A nanobody against a Spirochaetaceae transcriptional regulator

The target, a transcriptional regulator from Spirochaetaceae, or possibly one domain of it: MVQRFYFIEENEEIAGVYMDREIAREEAVYLKEDHPLDHFKLYSLTMAELENYPDEFDFAEDAGLVQHI

The starting nanobody: QVQLQESGGGLVQAGGSLRLSCAASGNTFIINIEGWYRQAPGKERELVASITSGGSTNYADSVKGRFTISRDNAKNTVYLQMNSLKPEDTAVYYCAADSVYDRATGSFPTLGADYWGQGTQVTVSS

In silico complex, binder last:
């Protein structure tokens, strides 16, 4: 019921956003293998929470997953 | 594959102390050990103590002031110090971890814990 978005952060910059937890985890593992010296984080926000995180909102909007109006 | 291993359980007299440890192994670079749950016979599993990646802690009312959760980031290990133990603390204690935390709350979604340990028995005799 609650819509949730999963973000990958690479060296303190948002590098990806996904709506499926396992896809996000698999991509994070792939990126770490490809860039082993980079620092990665995997975290989430609900749709309601996302409205208070403008950088994440804009990234998700650019990816076509959310819309302002 | 990620595995969680609890240790430090056992039999102790009421008023005694135990220290539980939880360590993660395997492909662990994105794993956040979230804390400790317990399950007594015939009861549902309940949260005992949690710790965020930033070090903020939360405790069940029944253990506040007696139990302390802590984290050793260098060892990727989370501890539960249990003091002033009571017979009602008797349960199997599980650690849990999630690869994905909620950034707004600093917690893990209640339905989202990805990994559970096998459990360690704590028995407190009167």
């Amino acid at each position: 019921m609650v819509q949730r978005f999963y973000f990958i952060e690479e060296n303190e910059e948002i590098a990806g956003v996904y709506m499926d937890r396992e896809i996000a985890r698999e991509e994070a593992v792939y990126l770490k293998e490809d860039h082993p010296l980079d620092h990665f984080k995997l975290y989430s926000l609900t749709m309601a929470e996302l409205e208070n995180y403008p950088d994440e909102f804009d990234f998700a909007e650019d990816a076509g997953l959310v819309q302002h109006i | 594959q990620v595995q969680l291993q609890e240790s430090g359980g056992g039999l102790v007299q009421a008023g005694g102390s135990l220290r539980l440890s939880c360590a993660a192994s395997g492909n662990t670079f994105i794993i956040n050990i979230e804390g400790w749950y317990r399950q007594a016979p015939g009861k549902e599993r309940e949260l005992v103590a949690s710790i965020t990646s930033g070090g903020s802690t939360n405790y069940a009312d029944s253990v506040k002031g007696r139990f302390t959760i802590s984290r050793d980031n260098a060892k990727n290990t989370v501890y539960l110090q249990m003091n002033s133990l009571k017979p009602e603390d008797t349960a199997v204690y599980y650690c849990a971890a999630d690869s994905v935390y909620d950034r707004a709350t600093g917690s893990f979604p209640t339905l989202g814990a990805d990994y559970w340990g096998q459990g360690t028995q704590v028995t407190v005799s009167s």

Residues are numbered sequentially along each chain, not by an antibody convention. All structures here are predictions, and every binding outcome is computed from them rather than measured.

The site spans target strands and neighbouring helices, and the binder reaches it mainly through its third complementarity-determining region, CDR3. Binder Val100, Tyr101 and Arg103 lie along the target strand from Leu42 to Leu45, the latter two making backbone hydrogen bonds with Ser44. Salt bridges join binder Asp98 and Asp114 to target Arg21, binder Asp102 to target Arg4, and binder Arg103 to target Glu56. From CDR1, Phe29 rests against the target's helical Val29 and Lys32. Each variant is made from, and compared with, the best design so far, called the incumbent.

1. Introduced into the starting CDR3, D98Y, Y101I, D114T and Y115H produce a predicted loss in binding. They remove both carboxylates paired with target Arg21, the ring lying against target Tyr43, and the tyrosine that hydrogen-bonds to target Arg25. The variant cannot be placed reliably on the target, and no single substitution can be blamed.

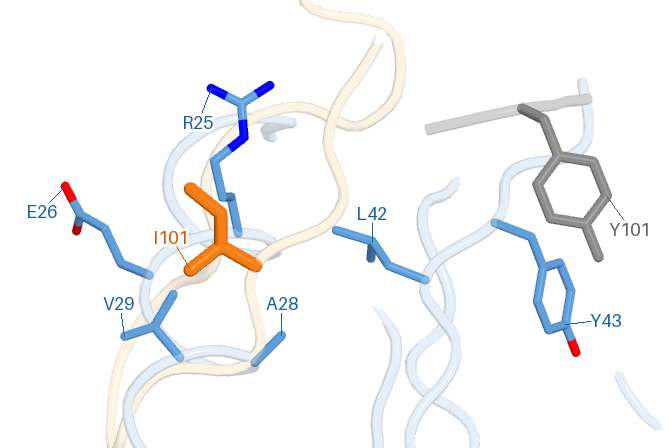
Y101I, overlaid on the incumbent's pose near target Arg25, Val29, Leu42 and Tyr43, with the old side chain gray, the new one orange and target residues blue. Each close-up shows one of several predicted models, with close polar atoms joined by dashes; the text goes by what most predictions agree on, which may be fewer bonds.

2. Applied to the same loop, S99N, Y101P, R103G and D114E are predicted to be detrimental to binding. The new arrangement is uncertain, but the old contacts suggest two costs. Proline lacks the amide hydrogen used in backbone pairing, at a position that pairs with target Ser44. Glycine has no side chain to replace the contacts of Arg103 with target Tyr43, Leu45, Tyr53 and Glu56.

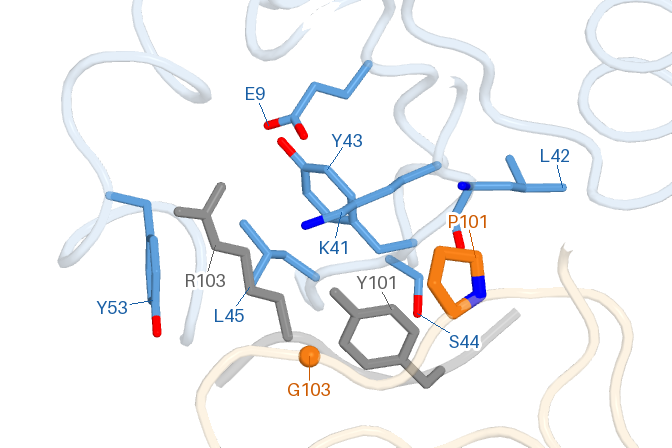
R103G and Y101P, overlaid on the incumbent's pose, with target Tyr43, Ser44, Leu45 and Tyr53.

3. If the binder undergoes F29A in CDR1 and S99W, V100S and R103W in CDR3, the complex is expected to form less readily. Two hydrophobic side chains that touched the target shrink, two bulky indoles enter the loop, and target Glu56 loses its charged partner. Any of these could contribute, and there is no dependable model to distinguish them.

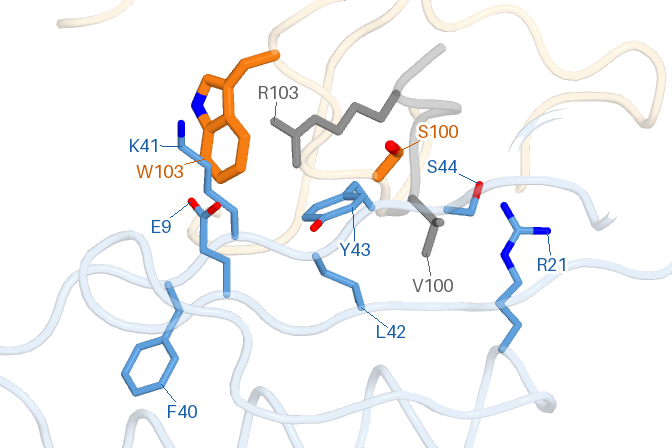
R103W and V100S, overlaid on the incumbent's pose, with target Arg21 and the strand from Phe40 to Ser44.

4. Carrying L111G in CDR3, the binder is predicted to bind more readily, and this variant becomes the incumbent. Neither leucine nor glycine keeps a contact with the target here. The difference appears in CDR1, where Asn32 now lies against target Leu42 and hydrogen-bonds to its backbone. Removing the leucine may let the binder settle more closely against the strand.

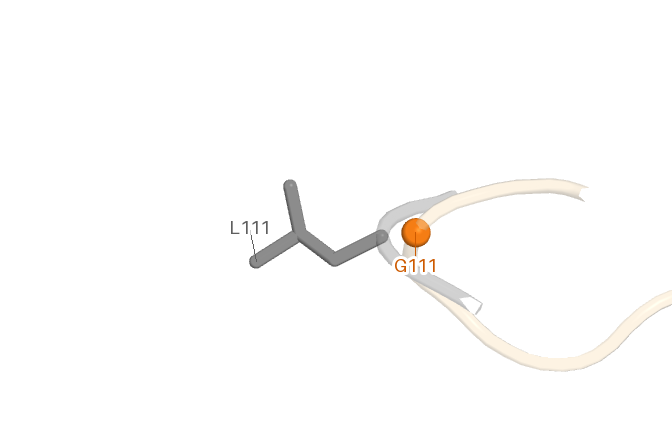
L111G, with no target residue near enough to be drawn.

5. With S99T in CDR3, predicted binding is looser. Serine lies against target Arg25, and threonine keeps that contact while adding a hydrogen bond. However, neighbouring binder Val100 loses its packing against target Arg21. The β-branched threonine may shift the loop at a cost that the new bond does not repay.

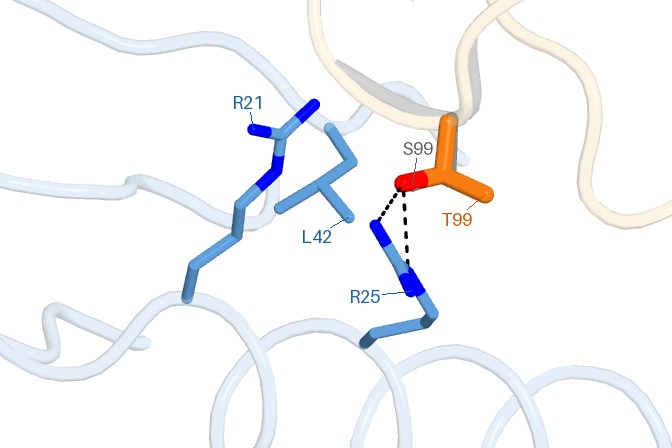
S99T beside target Arg21, Arg25 and Leu42.

6. Introduced into the incumbent's CDR3, D98Y produces a computed loss in binding. The salt bridge to target Arg21 disappears, and tyrosine finds no lasting contact. Binder Asn32 also loses its hold on target Leu42, although binder Phe29 gains packing against target Ala28 and Phe40. The cost could lie in the missing charge or in a rearrangement forced by the large ring.

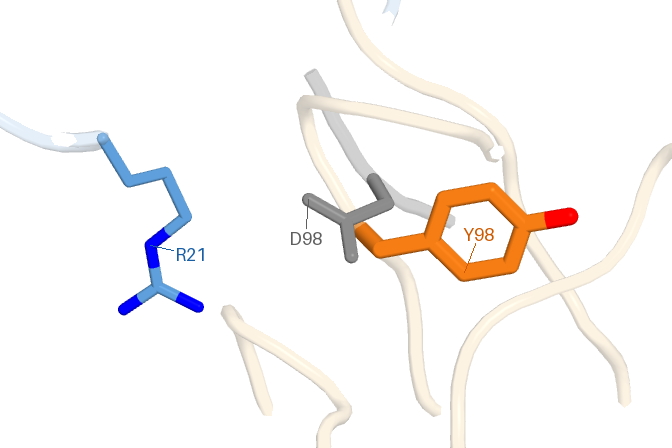
D98Y beside target Arg21.

7. Applied to CDR3, D102G is predicted to be strongly detrimental to binding. Asp102 sits near the like-charged target Glu49, but it also forms a salt bridge with target Arg4. With glycine there, no reliable binding geometry emerges. The bridge probably outweighs the repulsion, and glycine may also loosen the segment that pairs with the target strand.

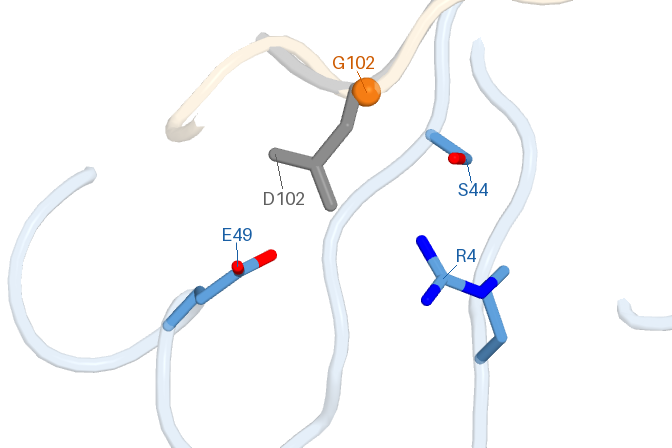
D102G with target Arg4, Ser44 and Glu49.

8. If CDR3 undergoes V100H, the complex is predicted to form less readily. Valine fits among target Tyr6, Arg21, Leu42, Tyr43 and Ser44, whereas histidine loses touch with Tyr43 and Ser44. Binder Asn32 also parts from target Leu42, and binder Asp98 loses its bridge to target Arg21. The larger, more polar ring appears to fit this pocket poorly and to displace surrounding contacts.

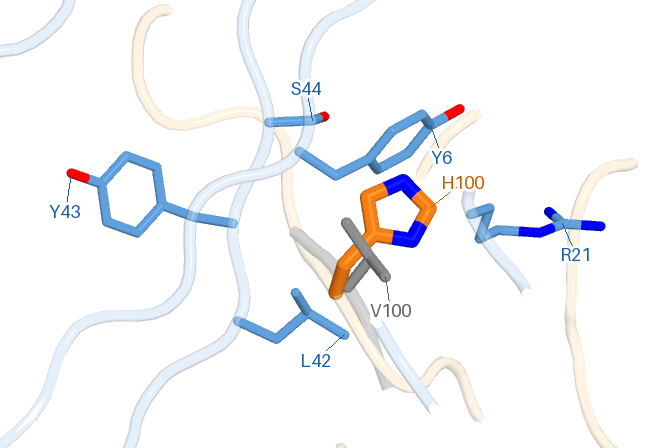
V100H among target Tyr6, Arg21, Leu42, Tyr43 and Ser44.

9. Bearing R103E in CDR3, the binder is expected to bind far less readily. Arginine stretches across target Tyr43, Leu45 and Tyr53, hydrogen-bonds to Tyr43 and pairs with Glu56. Glutamate is shorter and would offer Glu56 a like charge. Lost packing and repulsion are plausible causes, although the variant's position on the target is unresolved.

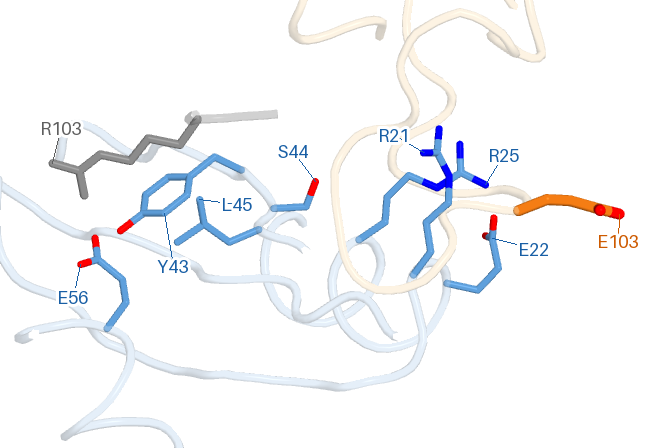
R103E, overlaid on the incumbent's pose, with target residues including Tyr43, Ser44, Leu45 and Glu56.

10. With S99R, V100E, Y101I and Y115F together in CDR3, modelled binding is much looser. No trustworthy complex results, so only the old contacts offer clues. Arginine would sit beside the like-charged target Arg25, and glutamate would enter the largely hydrophobic valine pocket. The ring against target Tyr43 also goes, as does the hydroxyl with which binder Tyr115 can bond to Arg25. These effects cannot be separated.

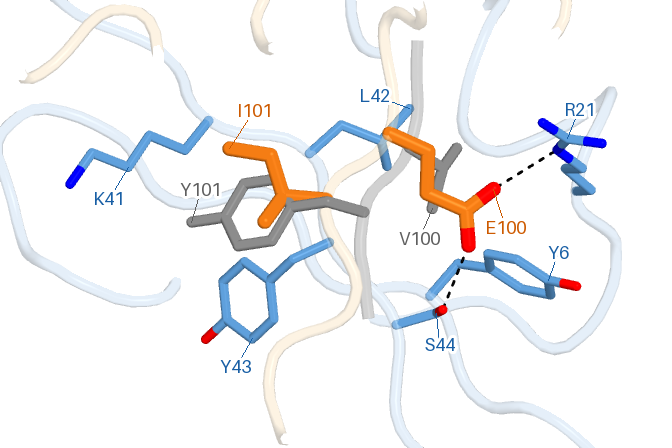
V100E and Y101I with target Tyr6, Arg21 and the strand from Lys41 to Ser44.

11. Introduced into the incumbent's CDR3, T110G produces a predicted gain in binding and is kept alongside L111G. Threonine and glycine both merely graze target Arg4, but adjacent binder Pro109 recovers the packing against Arg4 that it had in the starting design. Glycine's backbone freedom may help the loop bring the proline into place.

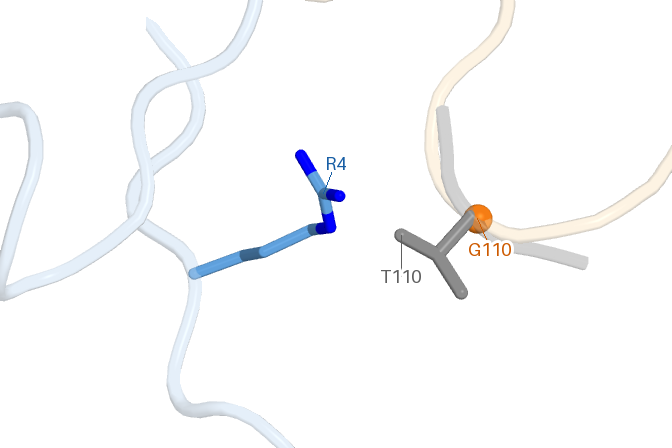
T110G near target Arg4.

12. Applied together, F29I in CDR1 and S99G, Y101F and D114I in CDR3 are predicted to be highly detrimental to binding. Ile29 retains target Val29 and Lys32, reaches Glu33 and makes a backbone hydrogen bond to Arg25. Phe101 preserves the contacts with target Tyr43 and Ser44. Gly99 gives up packing against target Arg25, which binder Ile114 and Tyr115 now touch, and position 114 loses its salt bridge to target Arg21. That loss or a more flexible loop may matter, but the contacts do not readily explain so large a decline.

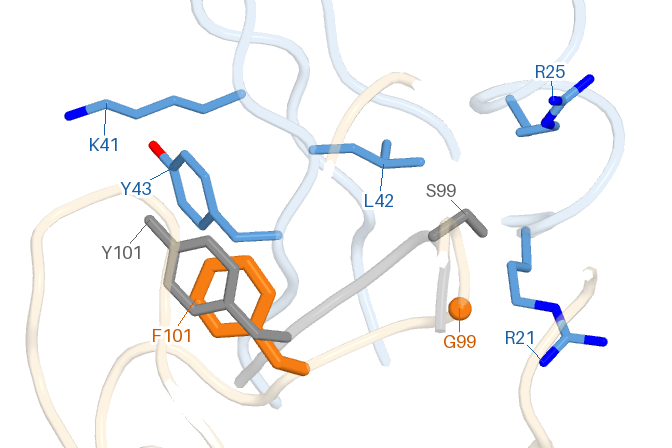
Y101F and S99G with target Arg21, Arg25, Leu42 and Tyr43.

13. If the binder undergoes S53Q and S56G in CDR2 and A104G and G106N in CDR3, the complex is predicted to form far more readily. All four are carried forward, although they add little direct contact. Ser53 only brushed target Lys41, and Gln53 only brushes His39 to Lys41. Binder positions 56 and 106 still have no stable partner, and Gly104 gives up alanine's packing against target Glu49 and Tyr53. Elsewhere, binder Tyr101 gains backbone pairing with target Leu42, binder Arg103 gains a backbone hydrogen bond to target Tyr53, and binder Asp114 no longer lies close to target Glu22. The loop seems better seated, but no one substitution can take the credit.

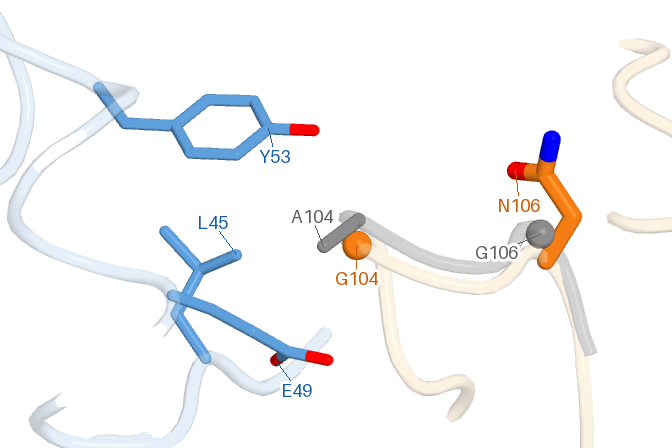
A104G and G106N with target Leu45, Glu49 and Tyr53.

14. Carrying G110K in CDR3, the binder is predicted to bind much less readily. Glycine only skimmed target Arg4, and lysine makes no persistent contact. Binder Pro109 loses its packing against Arg4, and binder Tyr101 loses its backbone pairing with target Leu42. Together with variant 11, this suggests that the loop needs glycine's small size or flexibility here. Repulsion from Arg4 may add to the cost.

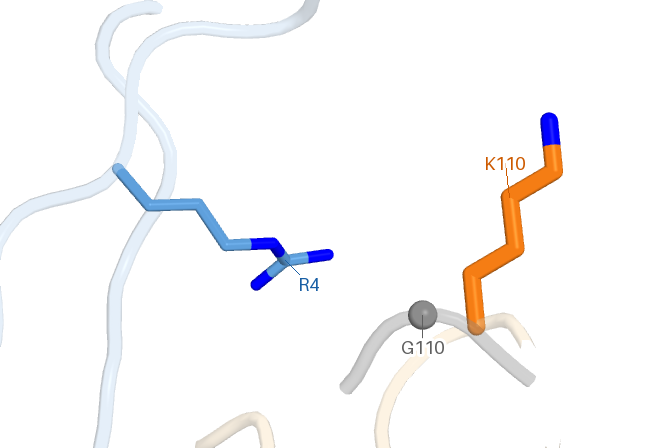
G110K near target Arg4.

15. With D98Q in CDR3, predicted binding is about the same as that of the incumbent, which is retained. Glutamine rests against target Arg21 in place of the salt bridge, while binder Ile30 and Val100 gain packing against target Val29 and Ser44, respectively. The charge at position 98 therefore seems dispensable, at least in this background. The loss with D98Y may owe more to tyrosine's shape.

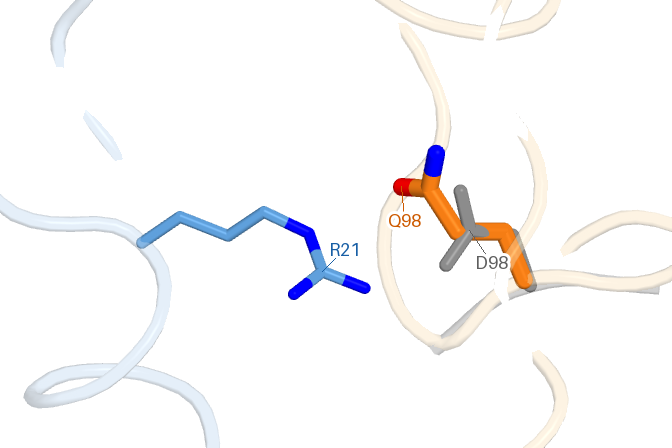
D98Q beside target Arg21.

16. Introduced into the incumbent's CDR3, R103Y produces a large predicted loss in binding. Tyrosine keeps the packing against target Tyr43, Leu45 and Tyr53 and the backbone pairing with Ser44. It loses the salt bridge to Glu56 and the hydrogen bonds to Tyr43 and Tyr53, while binder Asn32 loses contact with target Lys41. Packing alone appears unable to replace arginine's polar interactions.

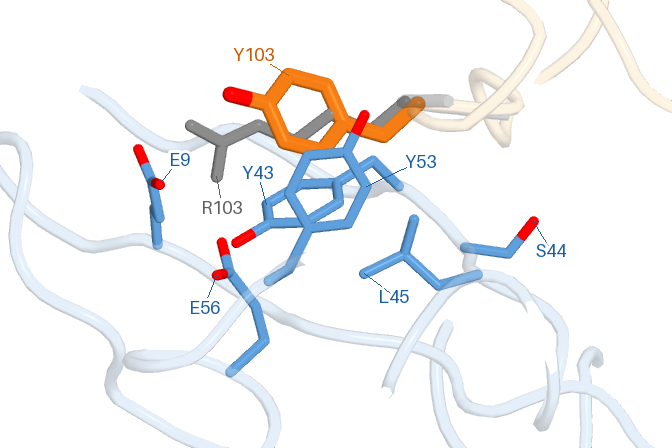
R103Y with target Tyr43, Ser44, Leu45, Tyr53 and Glu56.

The best design overall is variant 13, which carries S53Q, S56G, A104G, G106N, T110G and L111G and is predicted to bind far better than the start. Its interface is modelled with confidence.

Its sequence: QVQLQESGGGLVQAGGSLRLSCAASGNTFIINIEGWYRQAPGKERELVASITQGGGTNYADSVKGRFTISRDNAKNTVYLQMNSLKPEDTAVYYCAADSVYDRGTNSFPGGGADYWGQGTQVTVSS

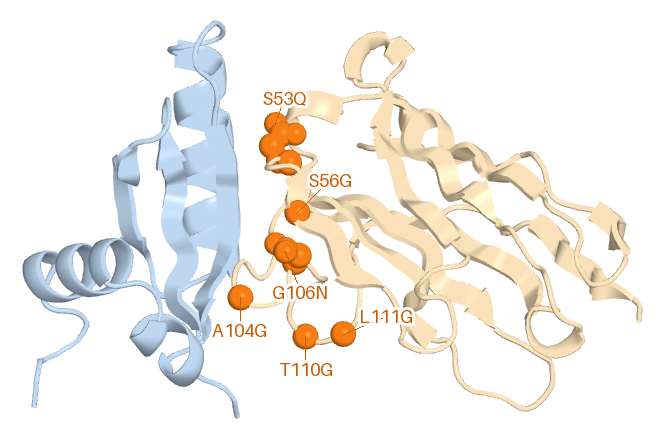
The final complex, with the target pale blue, the binder pale orange and the side chains that differ from the start as orange spheres.

The predictions favor a CDR3 that pairs its backbone with target Leu42 and Ser44 through binder positions 101 and 103, supported by Asn32 from CDR1. They favor a compact hydrophobic residue such as valine at binder position 100, an aspartate at 102 facing target Arg4, and an arginine at 103 that both lies across the target's tyrosines and reaches Glu56. The best design also keeps binder Phe29 against target Lys32, Tyr101 against Tyr43, and Asp114 paired with Arg21, although none of these was substituted alone. Serine is preferred to threonine at binder position 99, and position 98 accepts aspartate or glutamine.

The predicted gains come from residues around this core, most clearly glycines at 110 and 111, which seem to help other binder residues reach the target. The changes to avoid are tyrosine at 98, histidine at 100, lysine at 110, and loss of the negative charge at 102 or the positive charge at 103.